# Substitutions in a minibinder against UPF0235 protein CFH03_01348

The target was UPF0235 protein CFH03_01348, from unclassified Alphaproteobacteria.

Target sequence: MADSSPFSKAPGGTFLNLRLTPKASENRIGPVVTDADGEAVLKVAVTAPPEDGKANKAMIKLLAQSWRLPKIALSVKKGATGQRKTLLIDAPVAELLKRVDKNS

Starting minibinder: SSEERLKKIEEIMKVIIELFKEMGLYEAAEDAKEDLENGNALRAWKYYVRYAVRKYEENPGEYSDEAARLYNELLEKVKEV

In silico complex, binder last:
Amino acid sequence: MADSSPFSKAPGGTFLNLRLTPKASENRIGPVVTDADGEAVLKVAVTAPPEDGKANKAMIKLLAQSWRLPKIALSVKKGATGQRKTLLIDAPVAELLKRVDKNS
Amino acid sequence: SSEERLKKIEEIMKVIIELFKEMGLYEAAEDAKEDLENGNALRAWKYYVRYAVRKYEENPGEYSDEAARLYNELLEKVKEV
């Protein structure tokens, strides 16, 4: 059976399923885990508070820096107010997979 | 020439900044301004164009006449690069 991925092809780039933890002790990207519903998600932690907008901005900045993309390339598509989110990323899936692997 | 191409790309970024302001996308306008000022236009301009097109086309007809003029100017300038 093929393992599920938190990335999938989207119109205009890539969808990413993630789980954001605000108010963490440090910023962190990864690991990829399987949530209770069986969906693969990328765990992301940021030190910013959980207040809407602040944690999302910190998450986008962290991912953009790590993946060497401009922040404008990442946007929240679903889950603006919850921990489970879907991002739209203006980059091909194959490029993002390489970048996640290198950051492991 | 590469100098001429860069000038065209920088003009695209200037149009994008004005368009974002007219669309109320003030954070995107500031990000674009920062990238232009820091010499990042070559790396970033296509991302800004794609973002502008997506945001504009999500709500067609909801923007001012000036935004529409700037959007059309953007599309024409992109064709020249």
């Amino acid at each position: 059976m093929a393992d599920s991925s938190p990335f999938s092809k989207a119109p205009g780039g890539t969808f990413l399923n993630l789980r954001l933890t605000p108010k963490a002790s440090e910023n962190r990207i990864g690991p990829v885990v399987t949530d209770a519903d069986g969906e693969a998600v990328l765990k992301v932690a940021v030190t910013a508070p959980p207040e809407d907008g602040k944690a999302n901005k910190a998450m986008i900045k962290l991912l953009a820096q790590s993946w060497r993309l401009p922040k404008i390339a990442l946007s929240v598509k679903k889950g603006a107010t919850g921990q489970r989110k879907t991002l739209l990323i203006d980059a091909p899936v194959a490029e993002l997979l390489k970048r996640v692997d290198k950051n492991s | 020439s590469s100098e001429e191409r860069l000038k065209k790309i920088e003009e695209i970024m200037k149009v994008i900044i004005e368009l974002f302001k007219e669309m109320g996308l003030y954070e995107a306008a500031e990000d674009a301004k920062e990238d232009l000022e820091n010499g990042n236009a070559l790396r970033a301009w296509k991302y800004y164009v794609r973002y502008a097109v997506r945001k504009y086309e999500e709500n067609p007809g909801e923007y001012s006449d000036e935004a529409a003029r700037l959007y059309n100017e953007l599309l024409e300038k992109v064709k020249e690069v």

All structures and changes in binding described here were computed, and none was checked by experiment.

Step 1. Changing binder tyrosine 47 to phenylalanine, in helix 3, made predicted affinity far lower. Tyr47 had rested against the target's Leu69, Pro70, Ala73 and Asp90, whereas the variant could not be placed reliably. Only a hydroxyl was removed, and the parent's contacts did not explain so large an effect.

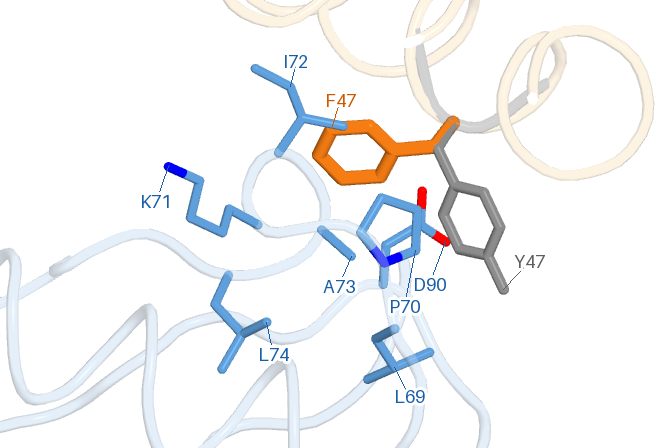
Tyrosine 47 to phenylalanine, overlaid on the parent's pose near target Leu69, Pro70 and Asp90, with the old side chain gray, the new one orange and target residues blue. Here and below, any dashes link polar atoms that lie close in one sampled model; the text follows the consensus of the predictions, so the two can differ.

Step 2. With tyrosine 47 to histidine, predicted affinity fell. His47 still met the target's Pro70, Ala73 and Asp90 and added hydrogen bonds to the side chain and backbone of Asp90, while binder Ala44 settled against Pro70. The smaller, more polar ring no longer reached Leu69, and the new bonds may not have repaid that lost hydrophobic contact. The starting design remained the parent.

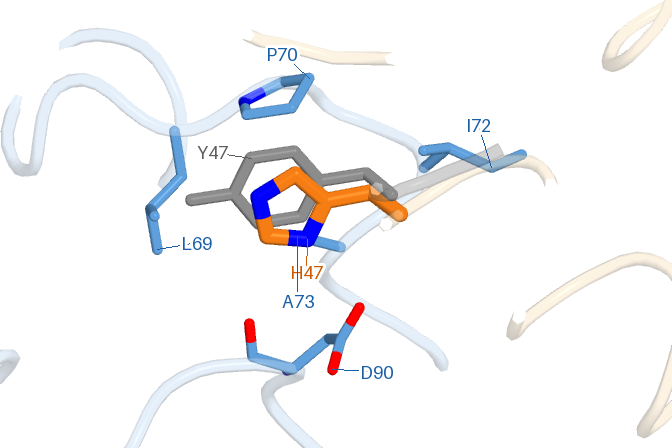
Tyrosine 47 to histidine, with target Leu69, Pro70, Ala73 and Asp90.

Step 3. Substituting arginine 50 to glutamate, also in helix 3, was predicted to destabilize the complex greatly. Arg50 had lain against the target's Asp90 and formed a salt bridge with it. No dependable binding arrangement emerged for Glu50, plausibly because two negative charges would have faced each other.

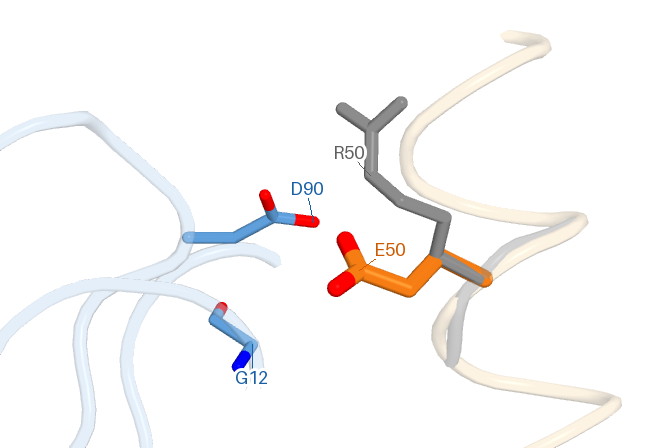
Arginine 50 to glutamate, overlaid on the parent's pose beside target Gly12 and Asp90.

Step 4. Together, serine 2 to alanine, isoleucine 16 to valine and alanine 44 to leucine ranked far worse. Ser2 and Ile16, in helix 1, had made no lasting contact with the target, and Ala44, in helix 3, had only grazed its Pro70. The variant's position was uncertain, and the loss could not be assigned to any one substitution.

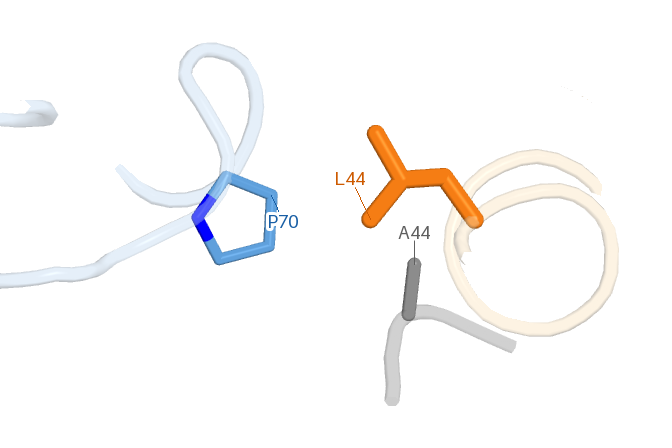
Alanine 44 to leucine, with target Pro70.

Step 5. The substitution of aspartate 31 to alanine, in helix 2, was expected to reduce affinity sharply. Asp31 had formed a salt bridge with the target's Lys71, which a methyl group cannot do. The variant did not dock convincingly, suggesting that the starting arrangement relied on this charge pair.

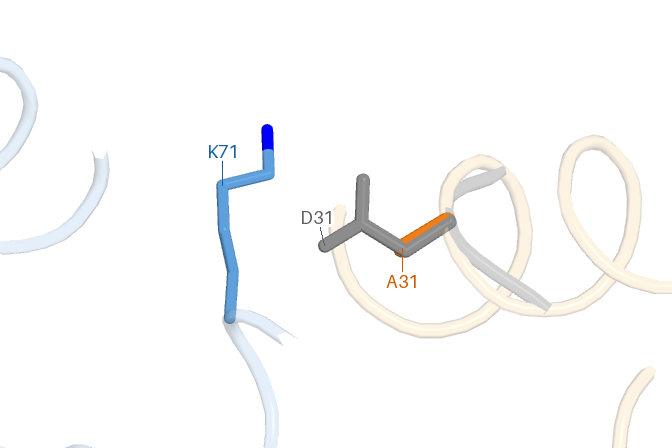
Aspartate 31 to alanine, overlaid on the parent's pose next to target Lys71.

Step 6. Predicted affinity rose greatly with tyrosine 51 to alanine, in helix 3. Both side chains touched the target's Ile72, but with alanine the binder shifted. Its Ala28 now also met Ile72, and its Glu27 formed a salt bridge with Lys71. Tyr47 traded target Ala73 and Asp90 for Ala91, and Arg50 gave up its salt bridge with Asp90. The bulky ring had probably kept helices 2 and 3 from settling around Ile72. This variant became the parent.

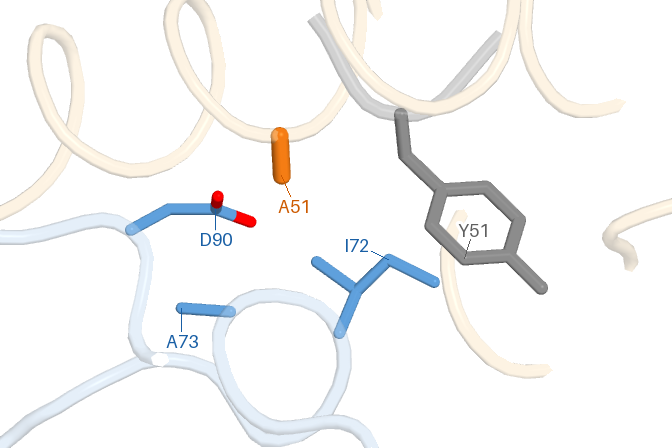
Tyrosine 51 to alanine, with target Ile72, Ala73 and Asp90.

Step 7. Combining alanine 28 to methionine, tyrosine 47 to glycine and tyrosine 48 to methionine gave far lower predicted affinity. In the parent, Ala28 had touched the target's Ile72, and Tyr48 both Pro70 and Ile72. Tyr47 had covered Leu69, Pro70, Ala91 and Glu95, with hydrogen bonds to Glu95 and Arg99. No reliable complex was obtained. Crowding at 28, a lost ring at 48 or a helix-weakening glycine at 47 could each have contributed.

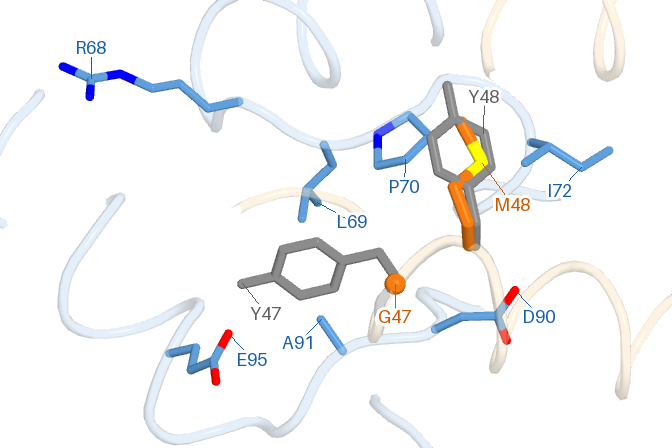
Tyrosine 47 to glycine and tyrosine 48 to methionine, overlaid on the parent's pose near target Leu69, Pro70, Ile72 and Glu95.

Step 8. Changing arginine 43 to glutamate, in helix 3, left predicted affinity about the same. Arg43 had sat near the target's similarly charged Arg68, whereas Glu43 formed salt bridges with Arg68 and Arg99 and a backbone hydrogen bond to Arg99. Binder Tyr47 gained contact with Arg99, and Arg50 paired with target Glu95 but lost its hydrogen bond to the Gly12 backbone. The better charge match brought no clear gain, perhaps because water competes for surface charges, and the parent was kept.

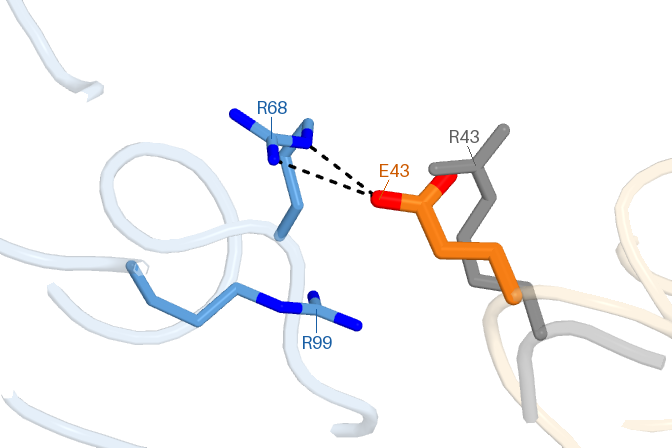
Arginine 43 to glutamate, with target Arg68 and Arg99.

Step 9. Predicted affinity fell steeply with glutamate 27 to lysine, in helix 2. Glu27 had been paired with the target's Lys71, and the variant had no well-defined placement. The charge reversal probably turned that attraction into repulsion.

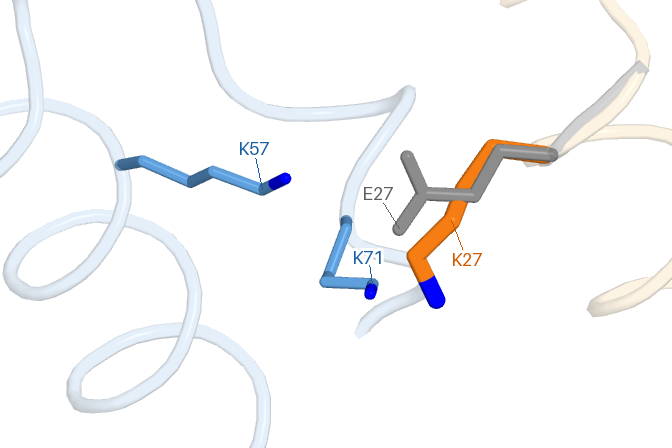
Glutamate 27 to lysine, overlaid on the parent's pose near target Lys57 and Lys71.

Step 10. On its own, alanine 44 to leucine was expected to enhance affinity. Ala44 had made no persistent contact in this parent, while Leu44 brushed the target's Arg68 and Pro70, and binder Phe20 in helix 1 came to rest on Ile72. The leucine may have filled space at the interface edge, though its own contacts were faint. In step 4 it had come with two other substitutions, before the binder shifted. The variant became the parent.

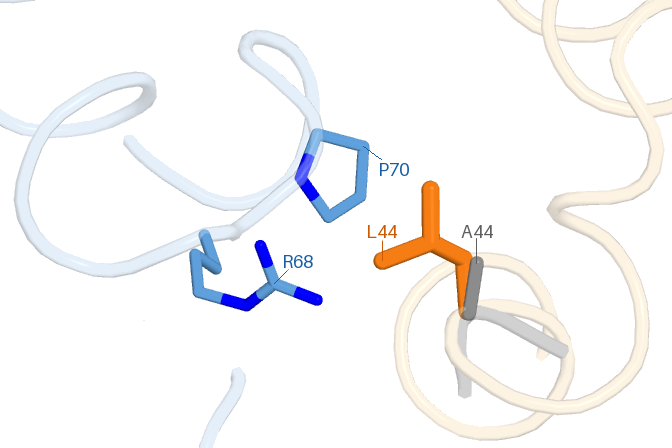
Alanine 44 to leucine, with target Arg68 and Pro70.

Step 11. Predicted affinity was essentially unchanged by leucine 75 to lysine, in helix 4. Neither side chain engaged the target consistently, which probably left the new charge little to act on. The substitution was not retained.

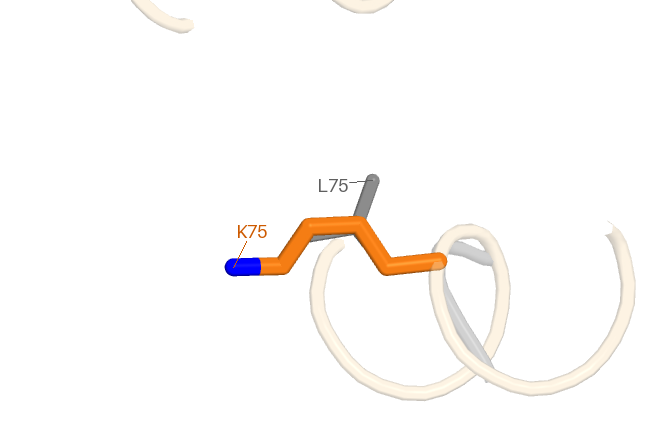
Leucine 75 to lysine, with no target residue near enough to be shown.

Step 12. The variant with glutamate 34 to arginine, in helix 2, ranked level with the parent. Unlike Glu27 in the same helix, this position had no regular partner on the target with either charge, which likely explained the tolerance. The parent stayed as it was.

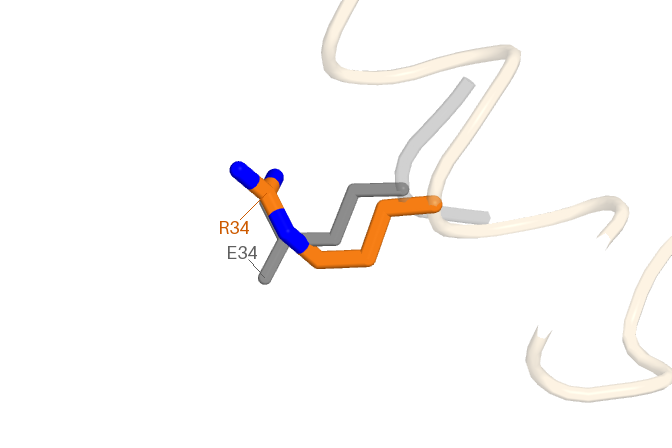
Glutamate 34 to arginine, with no target residue within drawing range.

Step 13. With arginine 43 to glutamate, tyrosine 47 to valine and tyrosine 63 to leucine, predicted affinity was higher. Arg43 had leaned on the target's Arg68 and hydrogen-bonded to its backbone despite their like charges, while Glu43 made salt bridges with Arg68 and Arg99. Val47 kept the hydrophobic contacts with Leu69 and Pro70 but gave up those of tyrosine with Ala91, Glu95 and Arg99. Loop position 63 stayed clear of the target. Glu43 alone had been neutral in an earlier parent, so no single substitution could be credited. All three were carried forward.

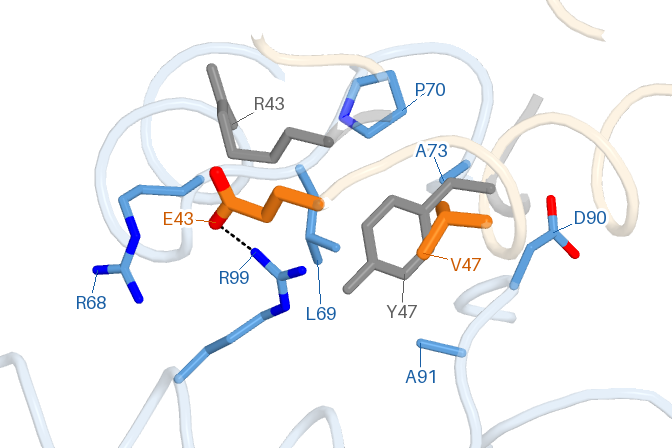
Tyrosine 47 to valine and arginine 43 to glutamate, with target Arg68, Leu69, Pro70 and Arg99.

Step 14. The combination of aspartate 31 to glutamate, leucine 44 to tyrosine and arginine 54 to proline was predicted to destabilize the complex severely. Positions 31 and 44 had touched the target only lightly. Glu31 now met its Pro70 and Lys71 and hydrogen-bonded to the backbone of Lys71 and Ile72, while Tyr44 met Pro70 and bonded to the Arg68 backbone. Pro54, however, lost the hydrogen bond of Arg54 to the Ile72 backbone and its packing and salt bridge with Asp90. The binder moved, gaining Val47–Ala73 and Arg50–Asp90 pairings but losing Ala28–Ile72, Glu43–Arg68 and Val47–Leu69 (binder residue first). Proline within helix 3 was a plausible cause, but was not tested alone.

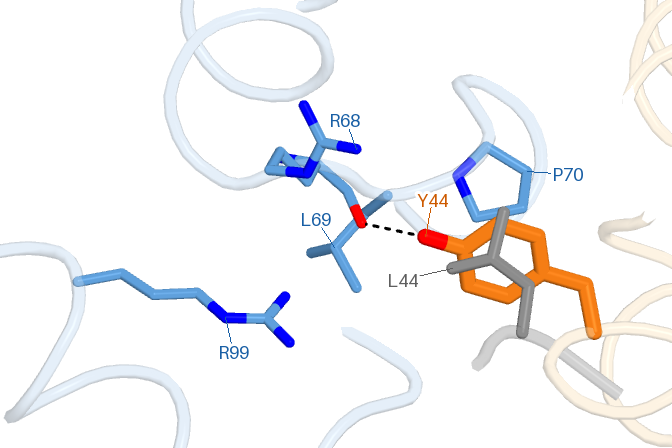
Leucine 44 to tyrosine, with target Arg68, Leu69, Pro70 and Arg99.

Step 15. Changing aspartate 31 to threonine made no clear difference to predicted affinity. A faint contact with the target's Lys71 gave way to one with Pro70, and binder Phe20 left Ile72. Asp31 probably mattered less than in step 5 because Glu27 had since taken over the Lys71 salt bridge. The parent was retained.

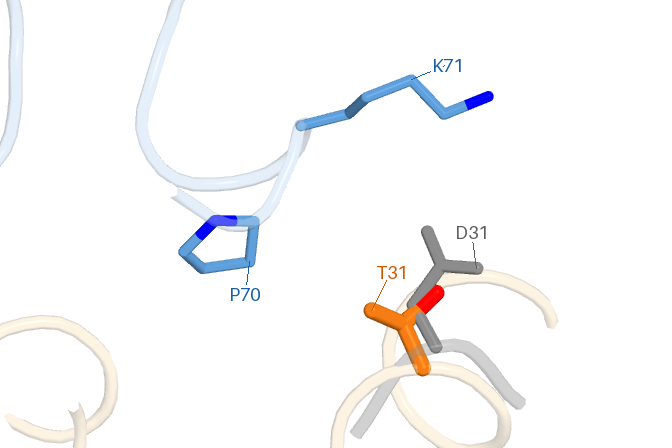
Aspartate 31 to threonine, with target Pro70 and Lys71.

Step 16. A variant with glutamate 27 to methionine, arginine 54 to leucine and glutamate 58 to arginine ranked far worse. The first two removed the side chains that had formed salt bridges with the target's Lys71 and Asp90 and a hydrogen bond to its Ile72 backbone. The third put a positive charge where Glu58, in helix 3, had skimmed target Lys77. The variant could not be positioned with confidence, and any of the three might have been responsible.

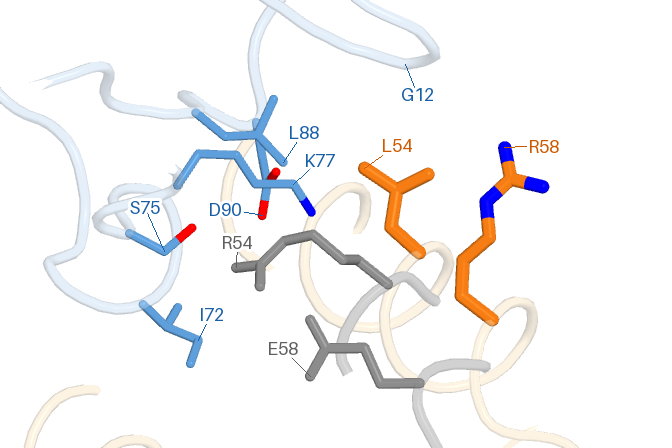
Arginine 54 to leucine and glutamate 58 to arginine, overlaid on the parent's pose near target Ile72, Lys77 and Asp90.

The best design was that of step 13, which ranked far better than the start and had a confidently predicted interface. It carried arginine 43 to glutamate, alanine 44 to leucine, tyrosine 47 to valine, tyrosine 51 to alanine and tyrosine 63 to leucine.

Final sequence: SSEERLKKIEEIMKVIIELFKEMGLYEAAEDAKEDLENGNALELWKVYVRAAVRKYEENPGELSDEAARLYNELLEKVKEV

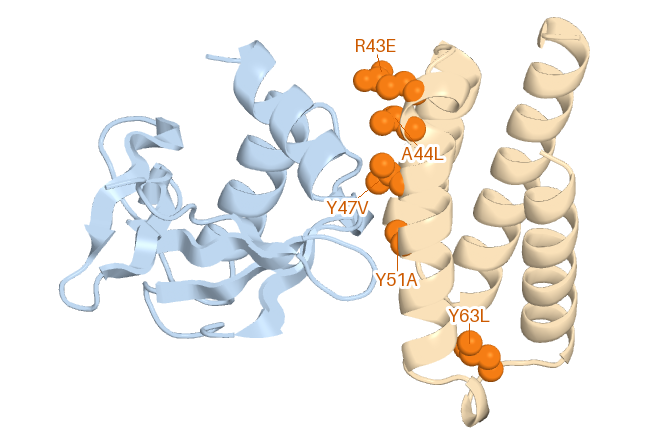
The whole final complex, with the target pale blue, the binder pale orange and side chains that differ from the start as orange spheres.

Overall, the predictions favored a binder that enclosed the target's Ile72, using Phe20, Ala28, Tyr48, Ala51 and Lys55, with a small side chain at 51 giving the largest gain. They also favored nonpolar cover for target Leu69 and Pro70, supplied by Val47 and Tyr48, with leucine at 44 alongside. Position 47 depended on context, since phenylalanine and histidine did worse than tyrosine in the starting design and valine was tried only later, in combination.

Around this patch, the favored charges complemented the target: glutamate at binder position 27 for Lys71, arginines at 50 and 54 near Asp90 and, less decisively, glutamate at 43 for Arg68 and Arg99. Positions 34 and 75, and 31 after the shift, tolerated the changes tried. The predictions argued against tyrosine at 51, charge reversal at 27 or 50 and leaving Lys71 without an acidic partner. On evidence from combined substitutions only, they also disfavored replacing Arg54 or putting glycine or proline into helix 3.